# A proline in a charged neighbourhood: a binder for a Ppx/GppA phosphatase domain

A proline stands out at this site. It sits in a loop of the target, the bacterial Ppx/GppA phosphatase C-terminal domain-containing protein, with a histidine and an arginine just after it and several lysines nearby. A binder here has to satisfy a small greasy feature and a lot of positive charge at once.

The structures are computer models, and each effect on binding is a prediction from scoring those modelled interfaces, not a measurement.

Target sequence: MIPDSPLIREATAWMIQIEKEPKHVRHVTLWSTFLFRKLASVHRLPETELELLVTASLLHDIGWSTATKELPHHKESARLIREHTWKDLSRSQTEFIALLARYHRKSVPSPTHRRYVNLSKAKKYHLHYLAGILRVADALDRSHCQSLHPGELEIRPGVCLIHVTGQDTGEAQFGIERKGDLFQQAFGCKPFLKPNS

Starting design, a 91-residue minibinder: GIRLDFEPARGLIEEYGVDEEAYRAYVERRLAELERIYRESDDDDVDEDERASPVDLAAAAIKEGFEDALGEPPDEDPDVYLDLAAAMMLR

Predicted starting complex, target first:
């Protein structure tokens, strides 16, 4: 169940105004919530972190509204989040959500990145888990058809089996192979899809 | 590489009760490590405005030194460590 809070309502209202694919980002948000909760025994993060992940999931693609060849959408999403006048976020939380959007694709966080290297050790730890989840959640709707739905989650040594029902498992698995890197780094297990017949 | 003068940090080291010798050793080792990572990195997804500057690397090492000694940073405001790094790098 996706949490309901003033922050989530604010983020949803903004997403509705600017997002071209609201069904996609809502579905990514469902997957992010599922993964966060099923992996709680590993990450041990409080539910307040889930609110930040949900907010980032809803907003991770808003940068398509301003993207160009020189301004890729994941970085534009982060910029828009930073520039938004938030009622329900602190400046620190805003920066964290912006980083989740920035890292939802392409490079993983690195000490060579200005905004990452200056995070506290605790925030770096949180970022690895949450961006790792978001990258996988986004890959699970790579088709943009909302055709995959969560079943169960099974953690084995070195492997995280994500049981799914629906269609487009091949495209999602391809996406996870590309974007499961941070997840594997953070959780110590490689994500794989397992279709339920 | 980046060299640090620890005199500007003396007040904070004393205020928080941190072992100065251990702190210096940690910060110098960590900064050298960050510089090595920086020199060896090559990531085409990173714009110039996203790249850490020398003061960013120094600030990170300085903050981590306090985190190592205290369990968490004494101040969450990154500008505290950026200002300290700027003072320490130019001396």
């Amino acid at each position: 169940m996706i949490p309901d809070s003033p922050l989530i309502r604010e983020a949803t209202a903004w997403m509705i105004q600017i997002e071209k694919e609201p069904k996609h980002v809502r579905h990514v948000t469902l997957w992010s919530t599922f993964l966060f909760r099923k992996l709680a025994s590993v990450h041990r993060l409080p539910e307040t972190e889930l609110e930040l992940l949900v907010t980032a999931s809803l907003l991770h693609d808003i940068g398509w509204s301003t993207a160009t060849k020189e301004l890729p959408h994941h970085k534009e999403s982060a910029r828009l989040i930073r520039e938004h006048t938030w009622k329900d976020l602190s400046r620190s939380q805003t920066e964290f959500i912006a980083l989740l959007a920035r890292y939802h694709r392409k490079s993983v966080p690195s000490p060579t990145h200005r905004r990452y290297v200056n995070l506290s050790k605790a925030k770096k730890y949180h970022l690895h888990y949450l961006a790792g989840i978001l990258r996988v959640a986004d890959a699970l709707d790579r088709s943009h058809c909302q055709s995959l739905h969560p079943g169960e989650l099974e953690i084995r040594p070195g492997v995280c089996l994500i049981h799914v029902t629906g269609q487009d498992t091949g495209e999602a698995q391809f996406g996870i192979e590309r974007k499961g890197d941070l997840f594997q780094q953070a959780f110590g297990c490689k994500p794989f899809l397992k279709p339920n017949s | 590489g980046i060299r640090l003068d620890f005199e500007p940090a003396r007040g904070l080291i004393e205020e928080y009760g941190v072992d100065e010798e251990a702190y210096r050793a940690y910060v110098e080792r960590r900064l050298a490590e960050l510089e090595r990572i920086y020199r060896e990195s090559d990531d085409d997804d990173v714009d110039e405005d996203e790249r850490a500057s020398p003061v960013d690397l120094a600030a990170a090492a300085i903050k981590e030194g306090f985190e190592d000694a205290l369990g968490e940073p004494p101040d969450e405001d990154p500008d505290v460590y950026l200002d300290l790094a700027a003072a320490m790098m130019l001396r």

The proline is the target's Pro111. In the starting model, the binder's Leu34 and Ile37, both on helix 2, rest against it. Binder Ala52, in a loop, pairs backbone to backbone with target Thr112. Acidic binder residues Asp45, Asp47 and Glu50 face target Lys75 and Arg102, while Glu64 on helix 3 reaches target Lys124.

Each round applies its changes to the parent sequence, meaning the best design so far. Try to predict each result before reading the solution.

## Round 1: A52P+E76D

Problem: Two loop positions of the binder change, alanine to proline at 52 and glutamate to aspartate at 76. How does the new design compare with the parent sequence?

Solution: Predicted binding is essentially unchanged, and the parent sequence stays. Ala52 shares a backbone hydrogen bond with target Thr112 and lies against it. Pro52 loses that bond but keeps the contact and adds one with Arg114, which may roughly compensate. Residue 76 has no steady target contact in either form.

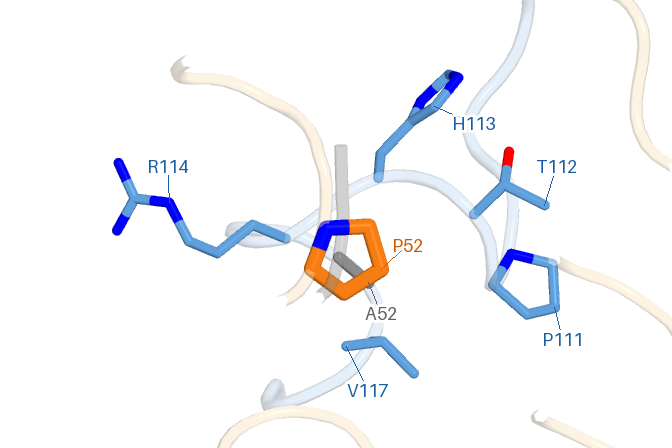
Close-up of A52P, with the old side chain in gray, the new one in orange and target residues Pro111, Thr112, His113, Arg114 and Val117 in blue. Only one of the repeated predictions is pictured each time, with dashes for its possible hydrogen bonds; the description keeps to bonds found in a majority of the models.

## Round 2: Y38V+V46L

Problem: Tyrosine 38, on helix 2, becomes valine, and valine 46, in the loop that follows, becomes leucine. What happens to the interface?

Solution: The modelled interface improves, and this pair becomes the new parent sequence. Val38 still rests on target Thr112, as Tyr38 did. Val46 touches only His113, whereas Leu46 covers both Thr112 and His113, perhaps because leucine is larger. The two changes arrive together, so neither can claim the gain alone.

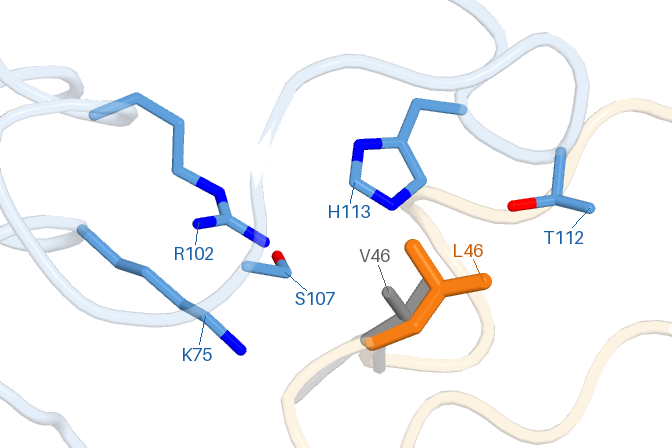
Close-up of V46L with target residues Lys75, Arg102, Ser107, Thr112 and His113.

## Round 3: L46I+A60L

Problem: Leucine 46 becomes isoleucine, a side chain of the same size but a different shape. On helix 3, alanine 60 grows to leucine. Better, worse or level?

Solution: This version ranks worse, so the parent sequence is kept. Ile46 holds on to target His113 but loses Thr112, while residue 60 lies against Val117 before and after. Elsewhere, binder Leu34 and Ile37 both come away from Pro111. That lost greasy contact is a plausible cause, though the model does not show which change brings it about.

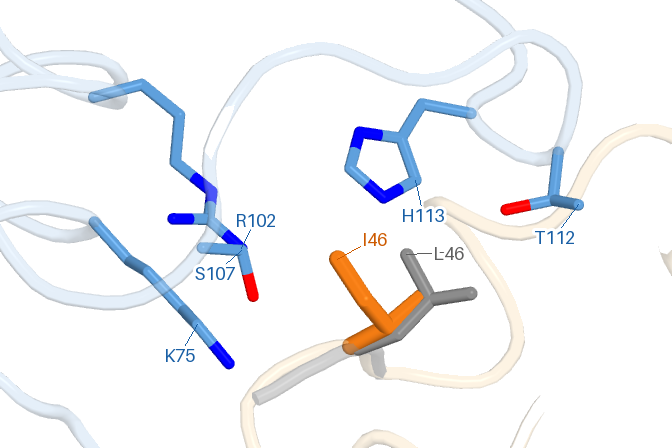
Close-up of L46I with target residues Lys75, Arg102, Ser107, Thr112 and His113.

## Round 4: A59E+D68E

Problem: Helix 3 receives two glutamates, one replacing alanine 59 and one replacing aspartate 68. Does the extra acid matter?

Solution: The design ranks level with the parent sequence, which stays in place. Ala59 only grazes target Asn118, while Glu59 lies fully against it. Asp68 has no steady partner, but the longer Glu68 forms a salt bridge with Lys121. Against that, binder Lys63 loses its contact with Ser120. On contacts alone a gain might be expected, and they do not explain why none is predicted.

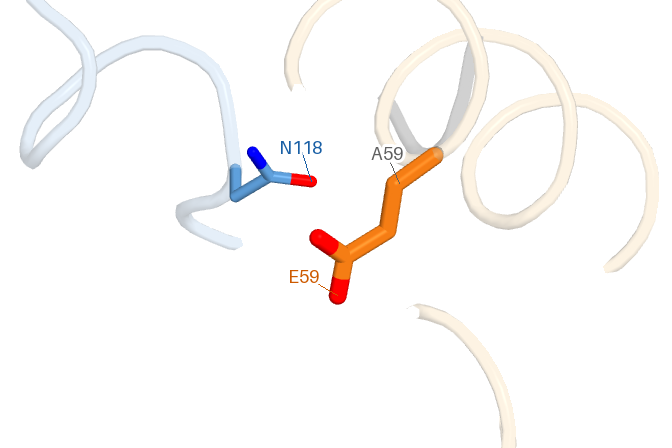
Close-up of A59E with target residue Asn118.

## Round 5: K63V+E64M

Problem: Two neighbours on helix 3 lose their charges: lysine 63 becomes valine and glutamate 64 becomes methionine. How does the target's surface respond?

Solution: Predicted binding is reduced, and the parent sequence is retained. The Lys63 side chain hydrogen-bonds to the backbone of target Asn118 and rests on Ser120; Val63 has no steady contact. Glu64 forms a salt bridge with Lys124, which Met64 hardly meets. Losing a negative charge beside a lysine probably hurts, but the pair cannot be separated.

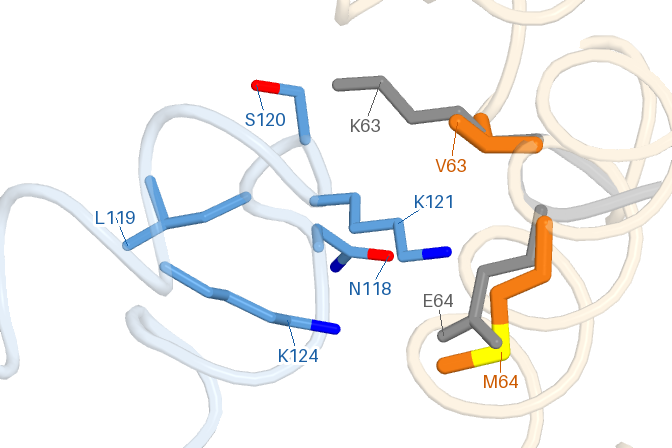
Close-up of K63V and E64M with target residues Asn118, Leu119, Ser120, Lys121 and Lys124.

## Round 6: D44E+K63M

Problem: Aspartate 44, in a loop, lengthens to glutamate, and lysine 63 on helix 3 is changed again, this time to methionine. What is the predicted effect?

Solution: The new design ranks better and becomes the parent sequence. Met63 gives up Lys63's hydrogen bond to the backbone of target Asn118, but it lies against both Leu119 and Ser120. A long, uncharged side chain may suit a patch that borders lysines. Residue 44 makes no steady contact in either form, so its share is unclear.

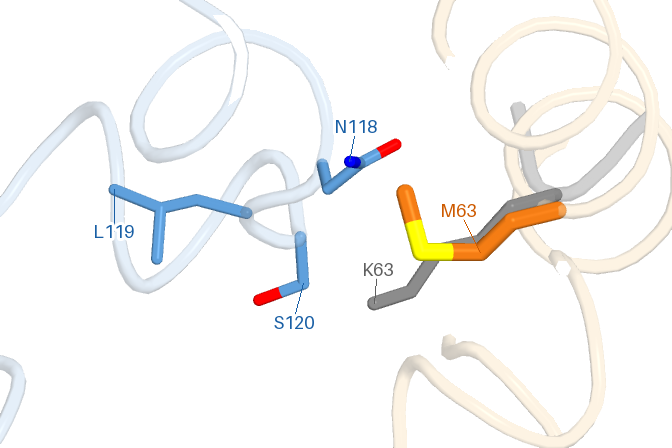
Close-up of K63M with target residues Asn118, Leu119 and Ser120.

## Round 7: R24E+D42P+A52T

Problem: Arginine 24 on helix 2 becomes glutamate, aspartate 42 in a loop becomes proline, and alanine 52 becomes threonine. Where does this leave the design?

Solution: Predicted binding is improved, and all three changes pass into the parent sequence. Positions 24 and 42 have no steady target contact before or after. Thr52 keeps the backbone pairing with target Thr112, and its side chain adds hydrogen bonds to the backbone of Pro111, Thr112, His113 and Arg114. The added hydroxyl is a likely contributor. Glu44 also gains hydrogen bonds to Ser107 and His113, while Asp47 loses its salt bridge with Lys75.

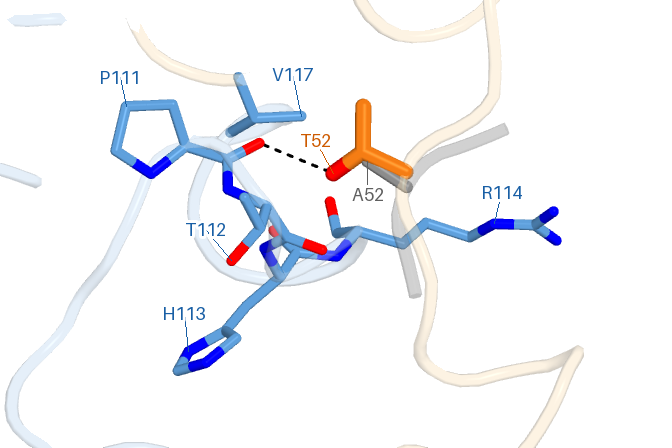
Close-up of A52T with target residues Pro111, Thr112, His113, Arg114 and Val117.

## Round 8: Y26F+E64Y

Problem: Tyrosine 26 on helix 2 loses its hydroxyl by becoming phenylalanine, while glutamate 64 on helix 3 becomes tyrosine. Which way does the ranking move?

Solution: It hardly moves, and the parent sequence stays. Tyr26 hydrogen-bonds to target Lys121, and Phe26, without a hydroxyl, has no steady contact. Glu64's salt bridge with Lys124 gives way to hydrogen bonds from Tyr64 to Lys124 and to the backbone of Val117. Binder Leu34 leaves Pro111, but Glu50 gains a salt bridge with Arg102. Gains and losses seem to cancel.

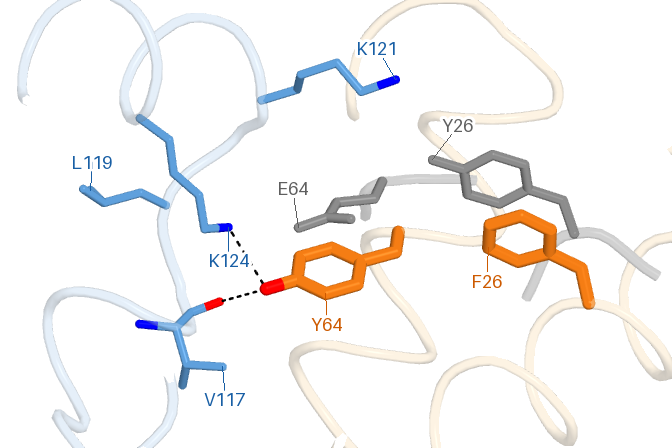
Close-up of E64Y and Y26F with target residues Val117, Leu119, Lys121 and Lys124.

## Round 9: E44D+L46V+M63R

Problem: Glutamate 44 shortens to aspartate, leucine 46 shortens to valine, and methionine 63 becomes arginine. Does the interface hold?

Solution: The modelled interface deteriorates, so the parent sequence remains. Glu44 has a salt bridge with target Arg102 and hydrogen bonds to Ser107 and His113; Asp44 merely grazes the last two. Val46 still touches His113. Arg63 gains hydrogen bonds to the backbone of Val117, Asn118 and Leu119, but brings positive charge close to Lys124. That repulsion may contribute, alongside the weakened contacts at 44.

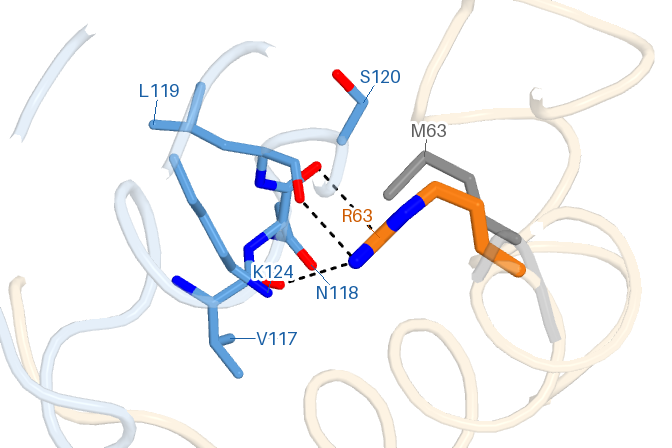
Close-up of M63R with target residues Val117, Asn118, Leu119, Ser120 and Lys124.

## Round 10: L46F+S53D

Problem: Two loop positions change: leucine 46 becomes the bulkier, aromatic phenylalanine, and serine 53 becomes aspartate. What follows?

Solution: The design ranks worse, and the parent sequence is kept. Phe46 moves from target His113 to Thr112, and Glu44 loses its contacts with Ser107 and His113. The bulk of phenylalanine may disturb this loop. Asp53 does form a salt bridge with Arg114, and Asp47 forms one with Lys75, yet these do not rescue the prediction.

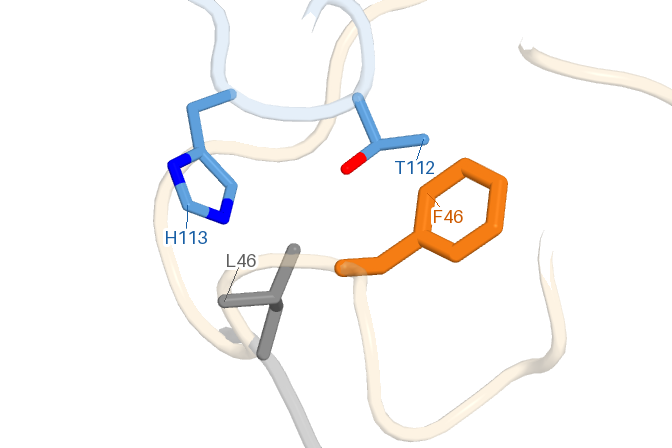
Close-up of L46F, with the old binder laid onto the new pose, and target residues Thr112 and His113.

## Round 11: L34Q+L57K

Problem: Two leucines turn polar, 34 on helix 2 to glutamine and 57 on helix 3 to lysine. How much does this matter?

Solution: Predicted binding is greatly reduced, and the parent sequence stands. Leu34 rests on target Pro111, while Gln34 only brushes Arg142 in a binder that has shifted its position. Leu57 makes slight contact with Pro111 and Val117, and Lys57 makes none that lasts. Glu64 also loses its salt bridge with Lys124. A polar side chain is probably a poor partner for the proline, though L57K may share the blame.

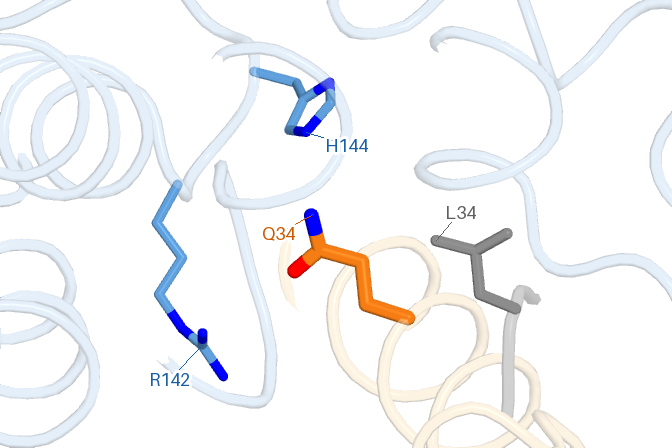
Close-up of L34Q, with the old binder laid onto the new pose, and target residues Arg142 and His144.

## Round 12: T52A+I62T

Problem: Threonine 52 returns to alanine, and isoleucine 62 on helix 3 becomes threonine. What does the model predict?

Solution: This version ranks far worse, so the parent sequence is retained. Ala52 keeps the backbone pairing with target Thr112 but loses the side chain's hydrogen bonds to the backbone of residues 111 to 114, and its contact with Val117. Those losses fit the drop. Residue 62 never has a steady target contact, so any effect it has is not visible here.

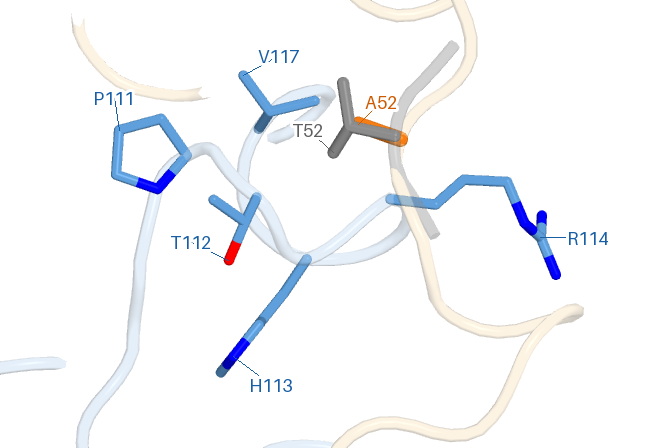
Close-up of T52A with target residues Pro111, Thr112, His113, Arg114 and Val117.

## Round 13: E67R+E76P

Problem: Two glutamates are replaced, 67 on helix 3 by arginine and 76 in a loop by proline. What becomes of the binder's grip?

Solution: The modelled interface deteriorates sharply, and the parent sequence stays. Glu67 hydrogen-bonds to the backbone of target Lys121 and Ala122 and rests on Ser120 and Lys121. Arg67 still lies against Lys121, but now with like charges facing each other. Glu76's salt bridge with Lys123 disappears with proline. Both changes remove negative charge from a lysine-rich area, a likely reason for the fall.

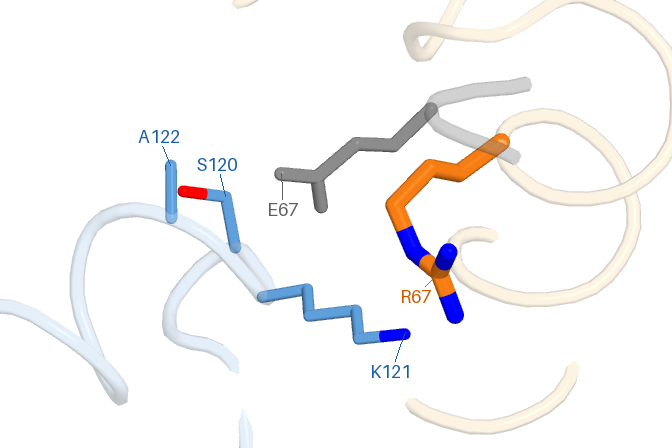
Close-up of E67R with target residues Ser120, Lys121 and Ala122.

## Round 14: I37A+E44D+E48R

Problem: Isoleucine 37 on helix 2 is trimmed to alanine. In the loop, glutamate 44 becomes aspartate and glutamate 48 becomes arginine. How does the trio fare?

Solution: It ranks worse than the parent sequence, which is kept. Ala37 still touches target Pro111, but neighbouring Leu34 no longer does. Asp44 retains a hydrogen bond to His113 while losing the salt bridge with Arg102 and the bond to Ser107, perhaps because it is shorter. Residue 48 has no steady contact in either form.

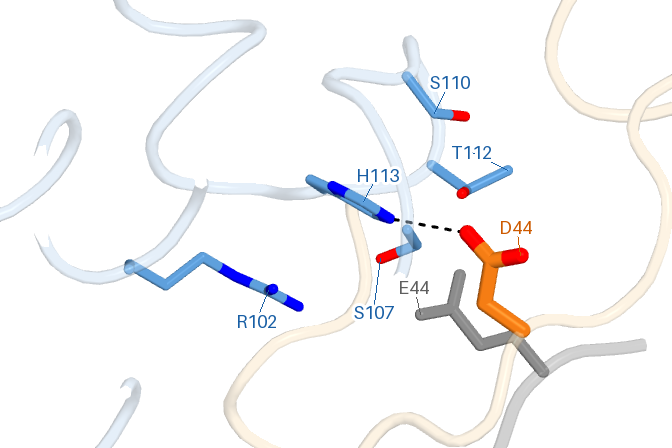
Close-up of E44D with target residues Arg102, Ser107, Ser110, Thr112 and His113.

## Round 15: S41A+E50T

Problem: Serine 41 becomes alanine and glutamate 50 becomes threonine, both in loops. Is the difference noticeable?

Solution: Predicted binding is reduced, and the parent sequence remains. Ser41 makes only glancing contact with target Ser110 and Thr112, and Ala41 keeps a trace of the latter. Glu50 has a salt bridge with Lys75 that uncharged Thr50 cannot form, although its backbone pairing with Arg114 survives. The lost charge pair is the likelier cause.

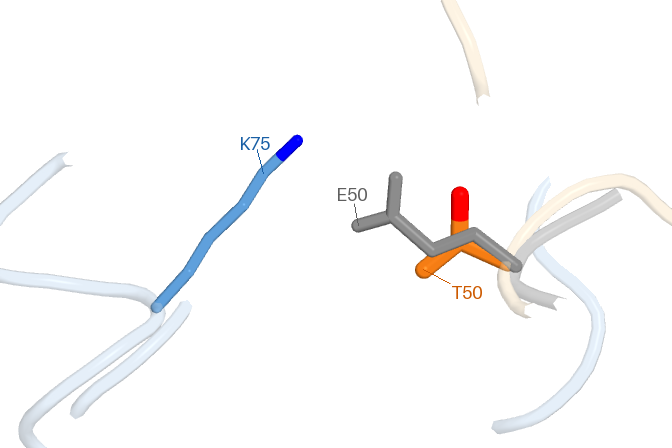
Close-up of E50T with target residue Lys75.

## Round 16: R51Y+T52L+D79E

Problem: Arginine 51 becomes tyrosine, threonine 52 becomes leucine, and aspartate 79 on helix 4 becomes glutamate. What happens to the loop and the pose?

Solution: The design ranks far worse, and the parent sequence stays. Leu52 touches target Thr112 and Arg114 but loses every hydrogen bond Thr52 makes, including the backbone pairing. The binder shifts, and Leu34 and Val38 leave Pro111. Leucine's nonpolar side chain cannot replace threonine's hydrogen bonds, which may matter most. Residues 51 and 79 have only slight contacts to begin with.

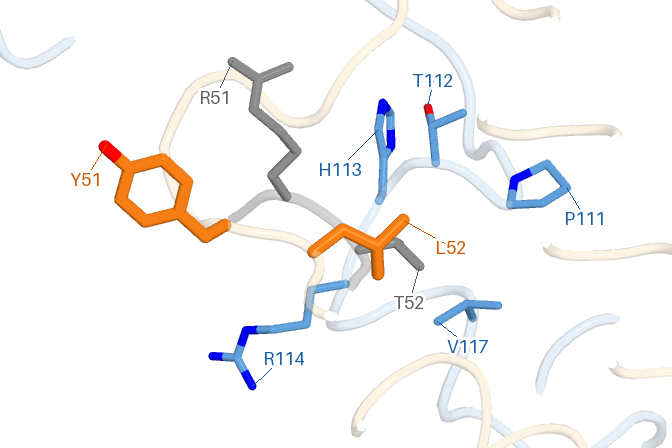
Close-up of T52L and R51Y with target residues Pro111, Thr112, His113, Arg114 and Val117.

## Round 17: T52Q+L57Y+E76D

Problem: Threonine 52 becomes glutamine, leucine 57 becomes tyrosine, and glutamate 76 becomes aspartate. Can a larger polar side chain serve at 52?

Solution: Predicted binding falls a long way, and the parent sequence is kept. Gln52 touches more of the loop, from target Thr112 to Arg114 plus Val117, but hydrogen-bonds only to the backbone of Pro111 and loses the backbone pairing. Leu34 and Val38 again leave Pro111. Glutamine's extra size may be the difficulty. Asp76 keeps the salt bridge with Lys123, so that contact is not what is lost.

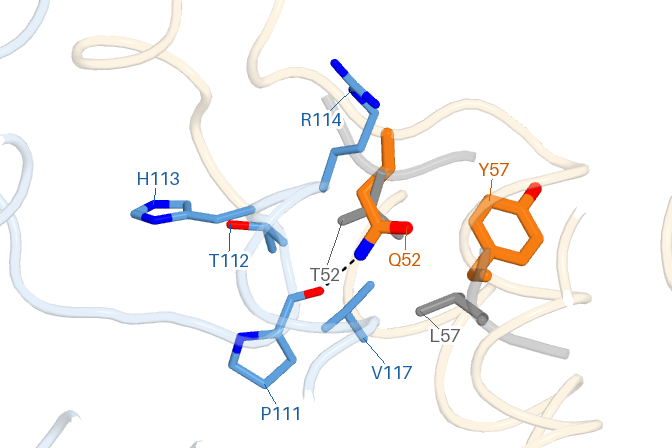
Close-up of T52Q and L57Y with target residues Pro111, Thr112, His113, Arg114 and Val117.

## The final design

The best design overall is the parent sequence set in round 7. It carries R24E+Y38V+D42P+D44E+V46L+A52T+K63M and ranks far better than the starting design, with a confidently predicted interface.

Final design: GIRLDFEPARGLIEEYGVDEEAYEAYVERRLAELERIVRESPDEDLDEDERTSPVDLAAAAIMEGFEDALGEPPDEDPDVYLDLAAAMMLR

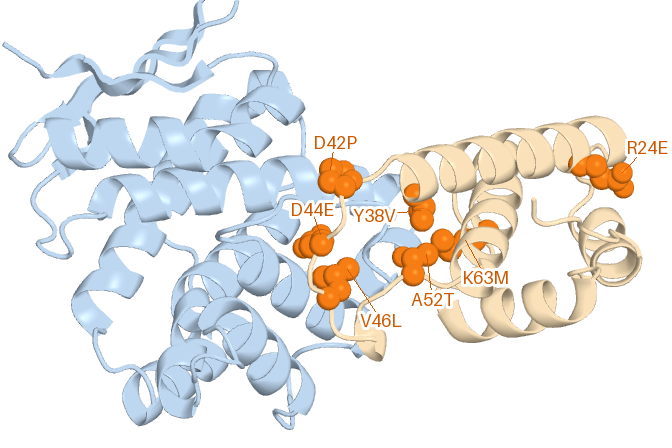
The whole final complex, with the target in pale blue, the binder in pale orange and the side chains that differ from the start as orange spheres.

## What this target wants from a binder

The predictions favor a greasy contact on target Pro111. Binder Leu34 and Ile37 supply it, with Val38 alongside, and the round that makes 34 polar falls far. Position 46 seems to suit leucine: valine, isoleucine and phenylalanine all appear in lower-ranked designs, though always with other changes.

Position 52 gives the most consistent lesson. Threonine, small and able to hydrogen-bond through its side chain, is favored over alanine, leucine and glutamine. Proline only matched alanine, in the starting design.

Around this core, the target's lysines and arginines call for acids. Glu44 faces Arg102, Glu50 faces Lys75, Glu64 faces Lys124 and Glu76 faces Lys123, while Glu67 holds the backbone at Lys121 and Ala122. Length appears to matter at 44, where aspartate twice accompanies a loss. Position 64 is more forgiving, since tyrosine is tolerated there alongside Y26F. At 63, methionine looks better suited than lysine, valine or arginine.

What to avoid, then, is positive charge facing the lysines, polar groups against Pro111, and any replacement at 52 that gives up threonine's hydrogen bonds. New contacts alone are no guarantee: several rounds gain salt bridges and still rank no better. Because changes came in groups, each of these preferences remains a prediction to be tested one position at a time.